Q: A tryptophan sits on a strand beside a largely helical site in this target, a virulence factor domain-containing protein from Alcaligenaceae. What suits a nanobody there?

Target sequence: MMYTITLQDPPSDTPERARSDAEHRFQRTLERALGGPENVIAAYRAWQTAEETSEAEMSDEDMAMAKKWFAAASRARNDGLRDLGETEAWFEVRLAK

Starting nanobody: EVQLVESGGGLVQPGGSLTLSCAASGFTVSSYYMAWYRQAPGKKRELVAGINKNGFTAYMDSVKGRFTISRDNAKNSVYLQMNSLRAEDTAVYYCATNLNGRGLFSGPIDLLWGQGTLVTVSS

Computed backbone of the complex, before any changes:
Amino acid sequence: MMYTITLQDPPSDTPERARSDAEHRFQRTLERALGGPENVIAAYRAWQTAEETSEAEMSDEDMAMAKKWFAAASRARNDGLRDLGETEAWFEVRLAK
Amino acid sequence: EVQLVESGGGLVQPGGSLTLSCAASGFTVSSYYMAWYRQAPGKKRELVAGINKNGFTAYMDSVKGRFTISRDNAKNSVYLQMNSLRAEDTAVYYCATNLNGRGLFSGPIDLLWGQGTLVTVSS
Repeated sequence: MMYTITLQDPPSDTPERARSDAEHRFQRTLERALGGPENVIAAYRAWQTAEETSEAEMSDEDMAMAKKWFAAASRARNDGLRDLGETEAWFEVRLAK
Repeated sequence: EVQLVESGGGLVQPGGSLTLSCAASGFTVSSYYMAWYRQAPGKKRELVAGINKNGFTAYMDSVKGRFTISRDNAKNSVYLQMNSLRAEDTAVYYCATNLNGRGLFSGPIDLLWGQGTLVTVSS
């Protein structure tokens, strides 16, 4: 049960080391905030559901996890990008099969 | 032409309340993810609260239980009700939307911002 983090659309000239460092900071912050990689996967799936459905159609568990994703991912983005200045870069989360 | 205009900021004592407003023009707020960000002096802009097109709301932990995001589709506006304000809430508050129509964490971010409204929480 694995997932990967890829920094997309970083500023031009961003060194590979800076990209890797940003991805590691993002992942570490997510895992600390959510309680480990399995919870990261569960929260991300709940967030994907929230983007496709209304709150009235979500279970209480999925709603709570999606809200945790929002807080964790927002903090993780800030931590991941802290050395890159203002940017439109974003972190792509991909779940393993 | 698309535009977001924030208002409602001001000076308030700790424990006080304010309601921020965000009026949108050129697009329909109910069709987009809408969010409030804030930027304290010397800090990066941080996400505070969001509301998706389906009415789902979410908050940063530091404001959960104190702030409420809401939407009035008839006025094409989004609001941030701020209660139990603390000195740490002092910041310029910005309304934002992702112009590509996606949520904040589902793909590329291309944010449209308003001009911001200053909230100062001080004795």

A: Every structure and binding effect here is computed, not measured. Numbering runs sequentially along each chain, with no antibody scheme. Each variant carries a swap in the binder and is compared with the parent sequence, the best so far.

Q: Pro108, in CDR3, rests on target Trp90. What does P108F do?

A: It scores below the parent sequence. No reliable pose emerges, so contacts cannot explain why.

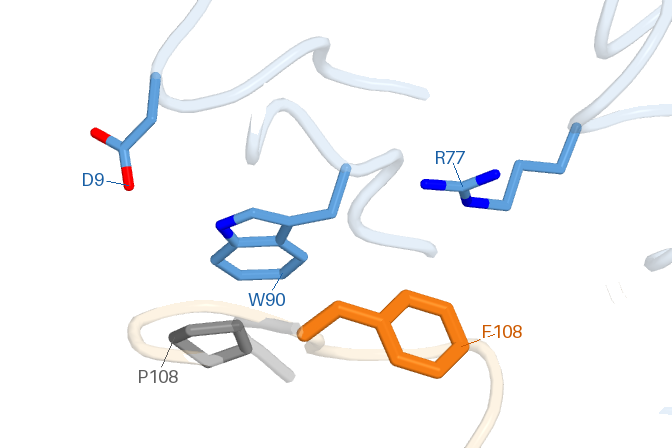
P108F near target Asp9, Arg77 and Trp90, with the old side chain gray, the new one orange and target residues blue. Throughout, dashed lines are the polar contacts of just the one model drawn; the text counts only contacts that most of the models share.

Q: Phe105, also in CDR3, nestles among target Trp47, Trp69, Phe70, Ala73 and Ser74. What about F105I?

A: A predicted loss. Isoleucine reaches only Phe70 and Ala73, and binder Thr57 loses its backbone hydrogen bond to target Lys67. The smaller side chain probably underfills this aromatic patch.

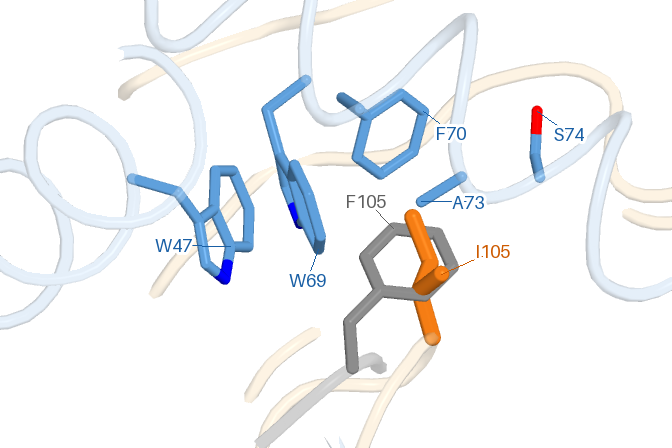
F105I among target Trp47, Trp69, Phe70, Ala73 and Ser74.

Q: And F105H, in the same patch?

A: It is computed to be unfavorable. Histidine touches only target Ala73 and Ser74, and the same Thr57 bond goes. A small polar ring seems a poor substitute for a large hydrophobic one.

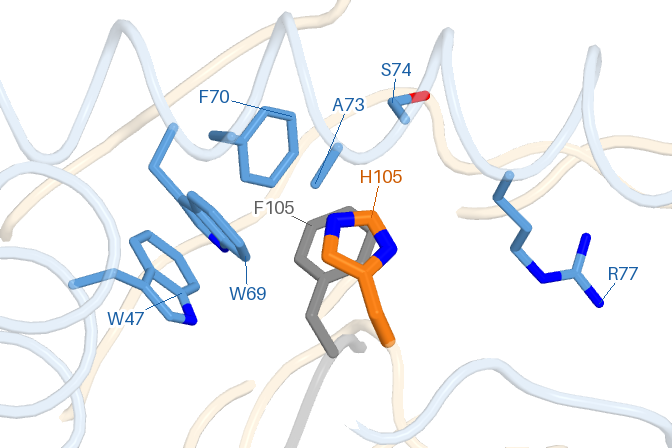
F105H with target Trp47, Trp69, Phe70, Ala73 and Ser74.

Q: Gly107 in CDR3 grazes target Trp90. How does G107Y fare?

A: It scores about level. Tyrosine also only grazes Trp90, so its ring apparently adds little packing.

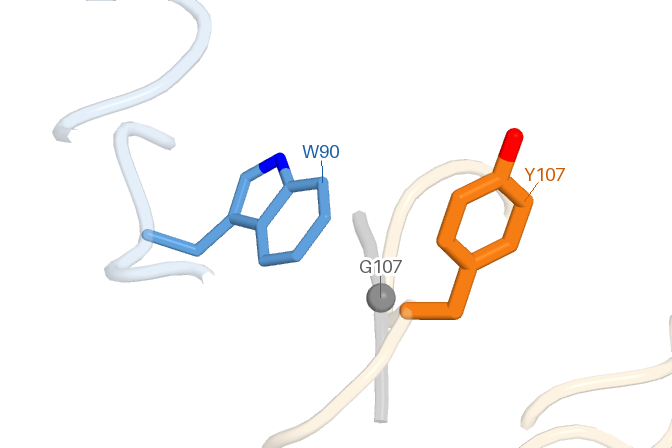
G107Y beside target Trp90.

Q: Its neighbor Ser106 hydrogen-bonds to target Glu51. What happens with S106V?

A: The prediction hardly moves. Valine lies against Glu51, perhaps trading the bond for packing. Binder Phe105 gains target Arg77 while leaving Trp47 and Phe70.

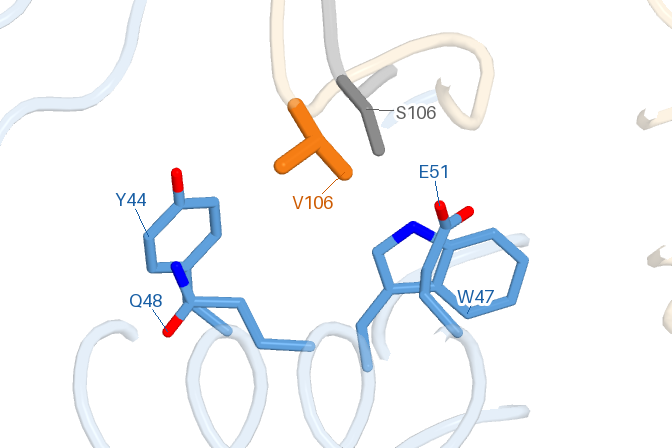
S106V near target Trp47, Gln48 and Glu51.

Q: In CDR2, Asn52 hydrogen-bonds to the backbone of target Ala50. What about N52W?

A: That variant scores below the parent sequence. Tryptophan meets target Trp47 and Phe70, but the Ala50 bond disappears, and binder Phe56 and Thr57 lose target Glu55. The added packing may not repay the disturbance from so bulky a ring.

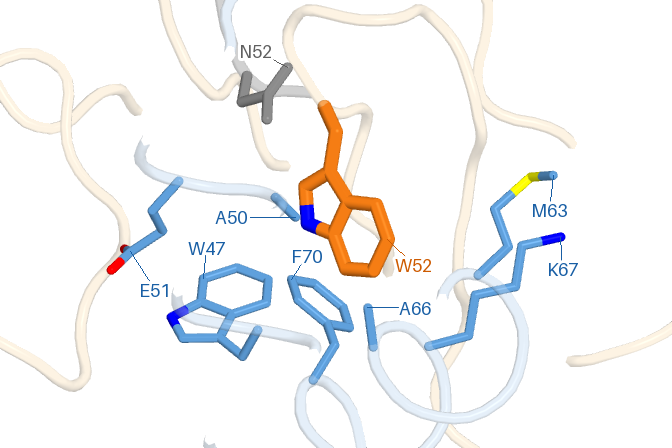
N52W among target Trp47, Ala50 and Phe70.

Q: Back at Ser106, the partner of target Glu51, what does S106I give?

A: No clear predicted change. Isoleucine just brushes target Trp90, and binder Thr57 loses its bond to target Lys67. Serine's hydrogen bond looks dispensable.

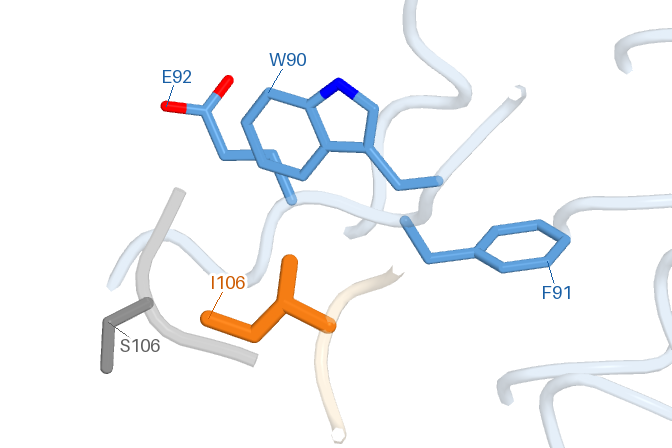
S106I near target Trp90, Phe91 and Glu92, with the old binder overlaid on the new pose.

Q: Phe56 in CDR2 lies across target Trp47, Ala50, Glu55, Met58, Ala66 and Lys67. And F56M?

A: It scores about the same. Methionine gives up Met58 and Lys67 but adds target Met63, while binder Thr57 loses its backbone bonds. A flexible hydrophobic chain can apparently stand in for this ring.

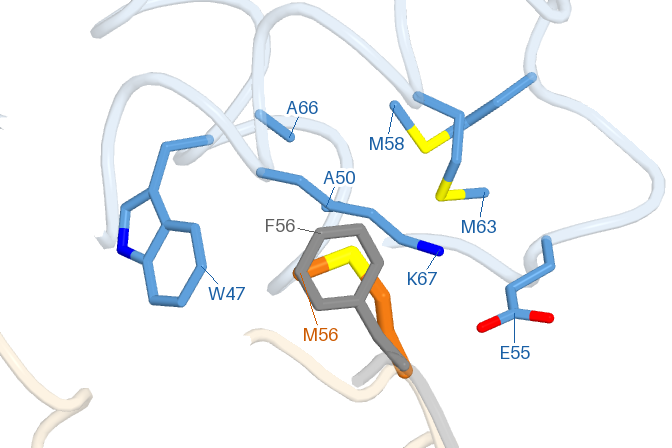
F56M among target Trp47, Ala50, Glu55, Met63 and Ala66.

Q: Thr57 makes those backbone bonds with target Glu55 and Lys67. How does T57K do?

A: It is computed to be roughly neutral. Lysine only skims both residues, which suggests that losing these bonds cannot by itself explain a poorer result.

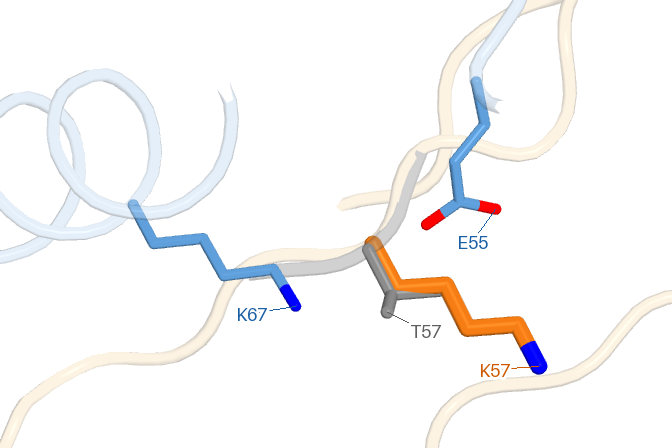
T57K beside target Glu55 and Lys67.

Q: Ala58, next along CDR2, touches target Lys67 and Phe70. What follows from A58I?

A: The swap brings a predicted loss. Isoleucine contacts target Phe70 and Ser74, binder Phe56 and Thr57 shed contacts, and binder Asp110 approaches the like-charged target Glu88. Extra bulk may nudge the binder out of place.

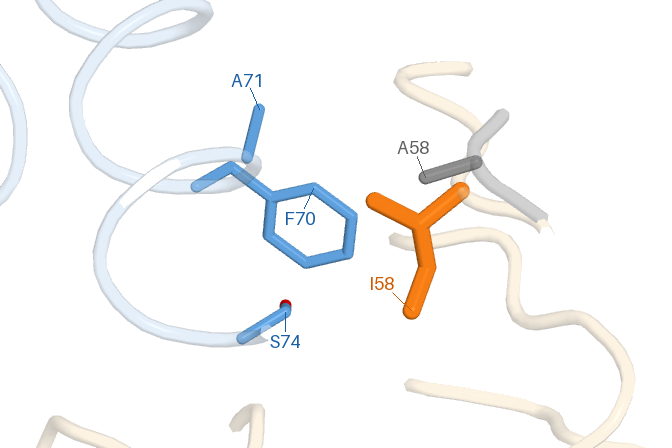
A58I near target Phe70, Ala71 and Ser74, with the old binder overlaid on the new pose.

Q: What about G107V, where glycine grazes target Trp90?

A: It scores below the parent sequence. Valine finds no lasting contact, and binder Thr57 loses its backbone bonds. Since tyrosine is tolerated, branching close to the backbone is a likelier problem than size.

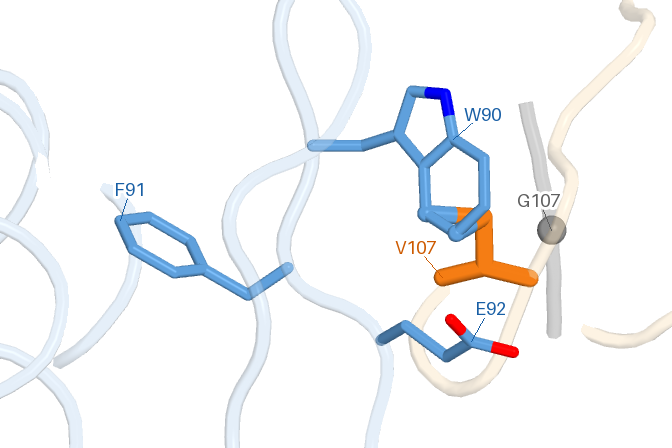
G107V near target Trp90, Phe91 and Glu92.

Q: And P108I, replacing the proline on target Trp90?

A: This is computed to be unfavorable. Isoleucine keeps that contact, but binder Phe105 leaves target Trp47 and the Thr57 bonds go. Proline's rigidity may help shape CDR3.

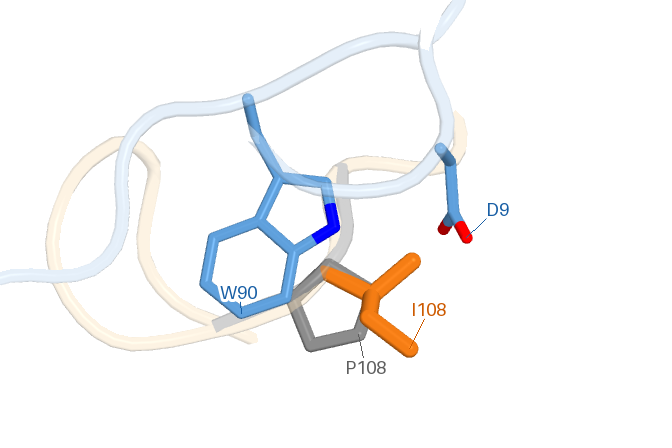
P108I beside target Asp9 and Trp90.

Q: Returning to Asn52 and its bond to target Ala50, how does N52Y fare?

A: Essentially a predicted tie. Tyrosine hydrogen-bonds to target Trp47 and contacts Glu51 and Phe70, while binder Asn54 takes over the Ala50 bond. These gains may offset contacts lost by binder Phe56 and Thr57.

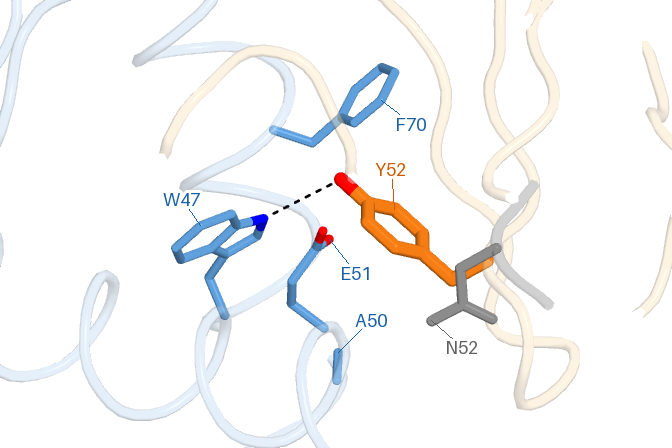
N52Y among target Trp47, Ala50, Glu51 and Phe70.

Q: Asp110 in CDR3 has a faint contact with target Glu88. What does D110K do?

A: It scores above the parent sequence and is carried forward. Lysine lies against Glu88, and binder Ser106 gains a hydrogen bond to target Trp47. Replacing a negative charge with a positive one near glutamate probably helps, though no salt bridge appears.

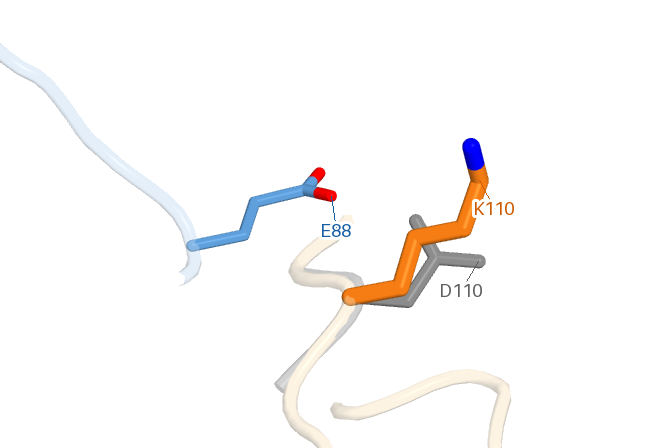
D110K beside target Glu88.

Q: Arg102, also in CDR3, brushes target Glu51. What about R102S?

A: It scores level and is not kept. Serine has no stable target contact, and the arginine seems to contribute little in this pose.

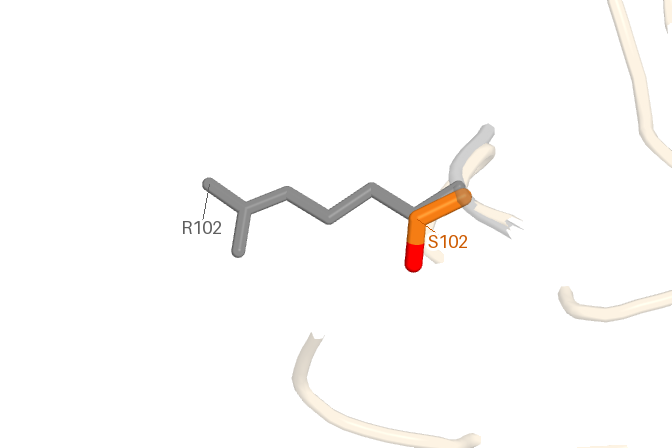
R102S, with no target residue close enough to draw.

Q: How about G107A, at the glycine skimming target Trp90?

A: A predicted gain, so it joins D110K in the parent sequence. Alanine settles against Trp90 and the pose shifts. Binder Lys44, Asn52 and Phe56 gain target Gly85, Phe70 and Met63 respectively, while Asn52 loses its Ala50 bond and binder Leu47 leaves target Phe70 and Ser74. A methyl group may fit where larger groups cannot, although the rearrangement could matter as much.

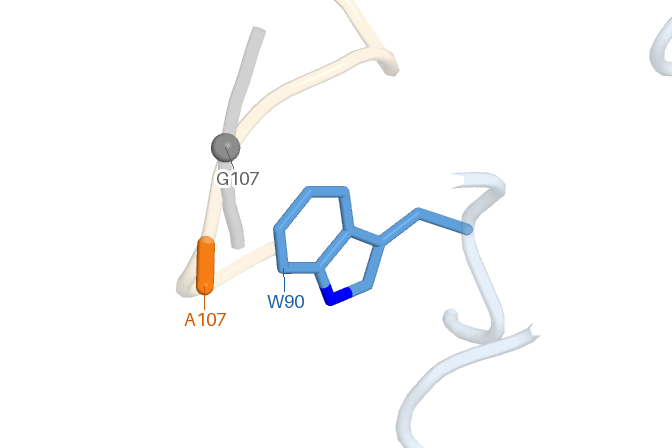
G107A beside target Trp90.

Q: Arg102 still brushes target Glu51. What does R102S do in this parent sequence?

A: It now scores far below. Serine again finds no partner, but the pose moves, pulling binder Tyr33 and Asn52 off target Phe70. Arginine may support this particular loop arrangement, as its own target contact cannot explain the drop.

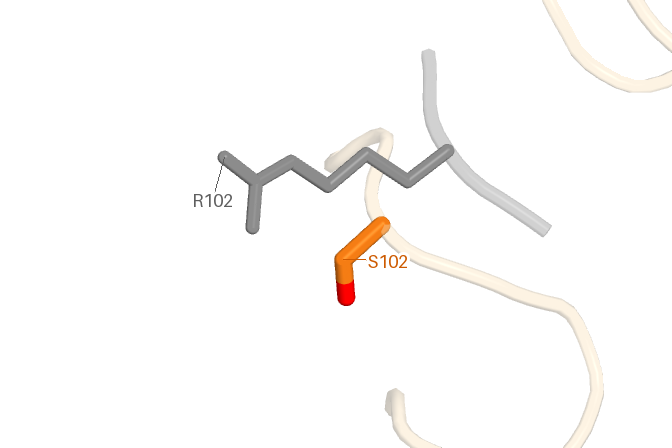
R102S, with the old binder overlaid on the new pose and no target residue close enough to draw.

Q: Ala58 now sits against target Phe70 and Ala71. And A58F?

A: The swap is computed to be unfavorable. Phenylalanine reaches target Trp47, Ala66, Lys67 and Phe70, yet the binder shifts and its Tyr33 and Asn52 lose Phe70. As with isoleucine, bulk here seems to displace other contacts.

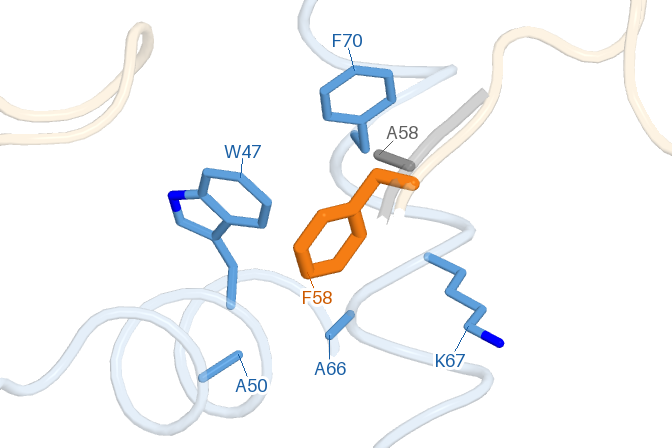
A58F among target Trp47, Ala66, Lys67 and Phe70, with the old binder overlaid on the new pose.

Q: Asn54 in CDR2 lightly touches target Ala50 and Glu55. What comes of N54H?

A: A large predicted loss. Histidine leans on target Thr53 and Ser54 in an altered pose. Despite new framework contacts, binder Asn52 and Phe56 both leave target Phe70, which may account for the cost.

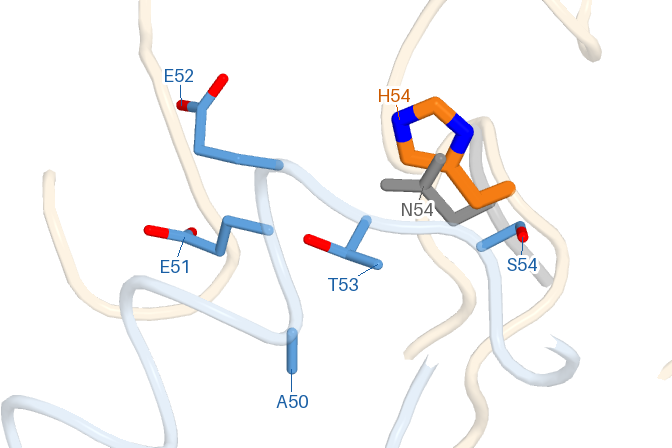
N54H near target Ala50, Thr53 and Ser54, with the old binder overlaid on the new pose.

Q: Which design is best overall?

A: The one carrying G107A and D110K. It scores far above the start, with moderate confidence in its predicted interface.

Final sequence: EVQLVESGGGLVQPGGSLTLSCAASGFTVSSYYMAWYRQAPGKKRELVAGINKNGFTAYMDSVKGRFTISRDNAKNSVYLQMNSLRAEDTAVYYCATNLNGRGLFSAPIKLLWGQGTLVTVSS

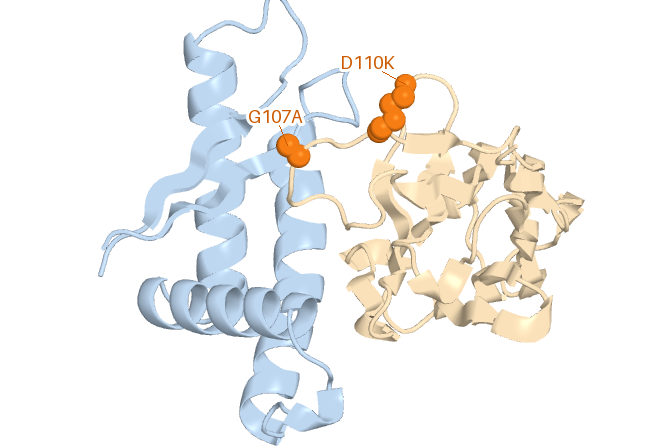
The final complex, with the target pale blue, the binder pale orange and the G107A and D110K side chains as orange spheres.

Q: So what does this target want from a binder?

A: The predictions favor hydrophobic cover for its helices. That means phenylalanine at binder position 105, phenylalanine at 56 (methionine is tolerated in the starting design) and a small residue at 58, with binder Tyr33 and Asn52 also meeting target Phe70. The framework adds polar links, from Tyr37 to target Arg77 and from Asp61 to target Arg75.

Near target Trp90 and Glu88, they favor alanine at binder position 107, proline at 108 and lysine over aspartate at 110, with Ile109 touching both target residues. They disfavor bulk at 58, tryptophan at 52, histidine at 54, valine at 107, and isoleucine or histidine at 105. They also favor keeping Arg102 once Ala107 is present, so a swap that looks harmless in one parent sequence can be costly in another.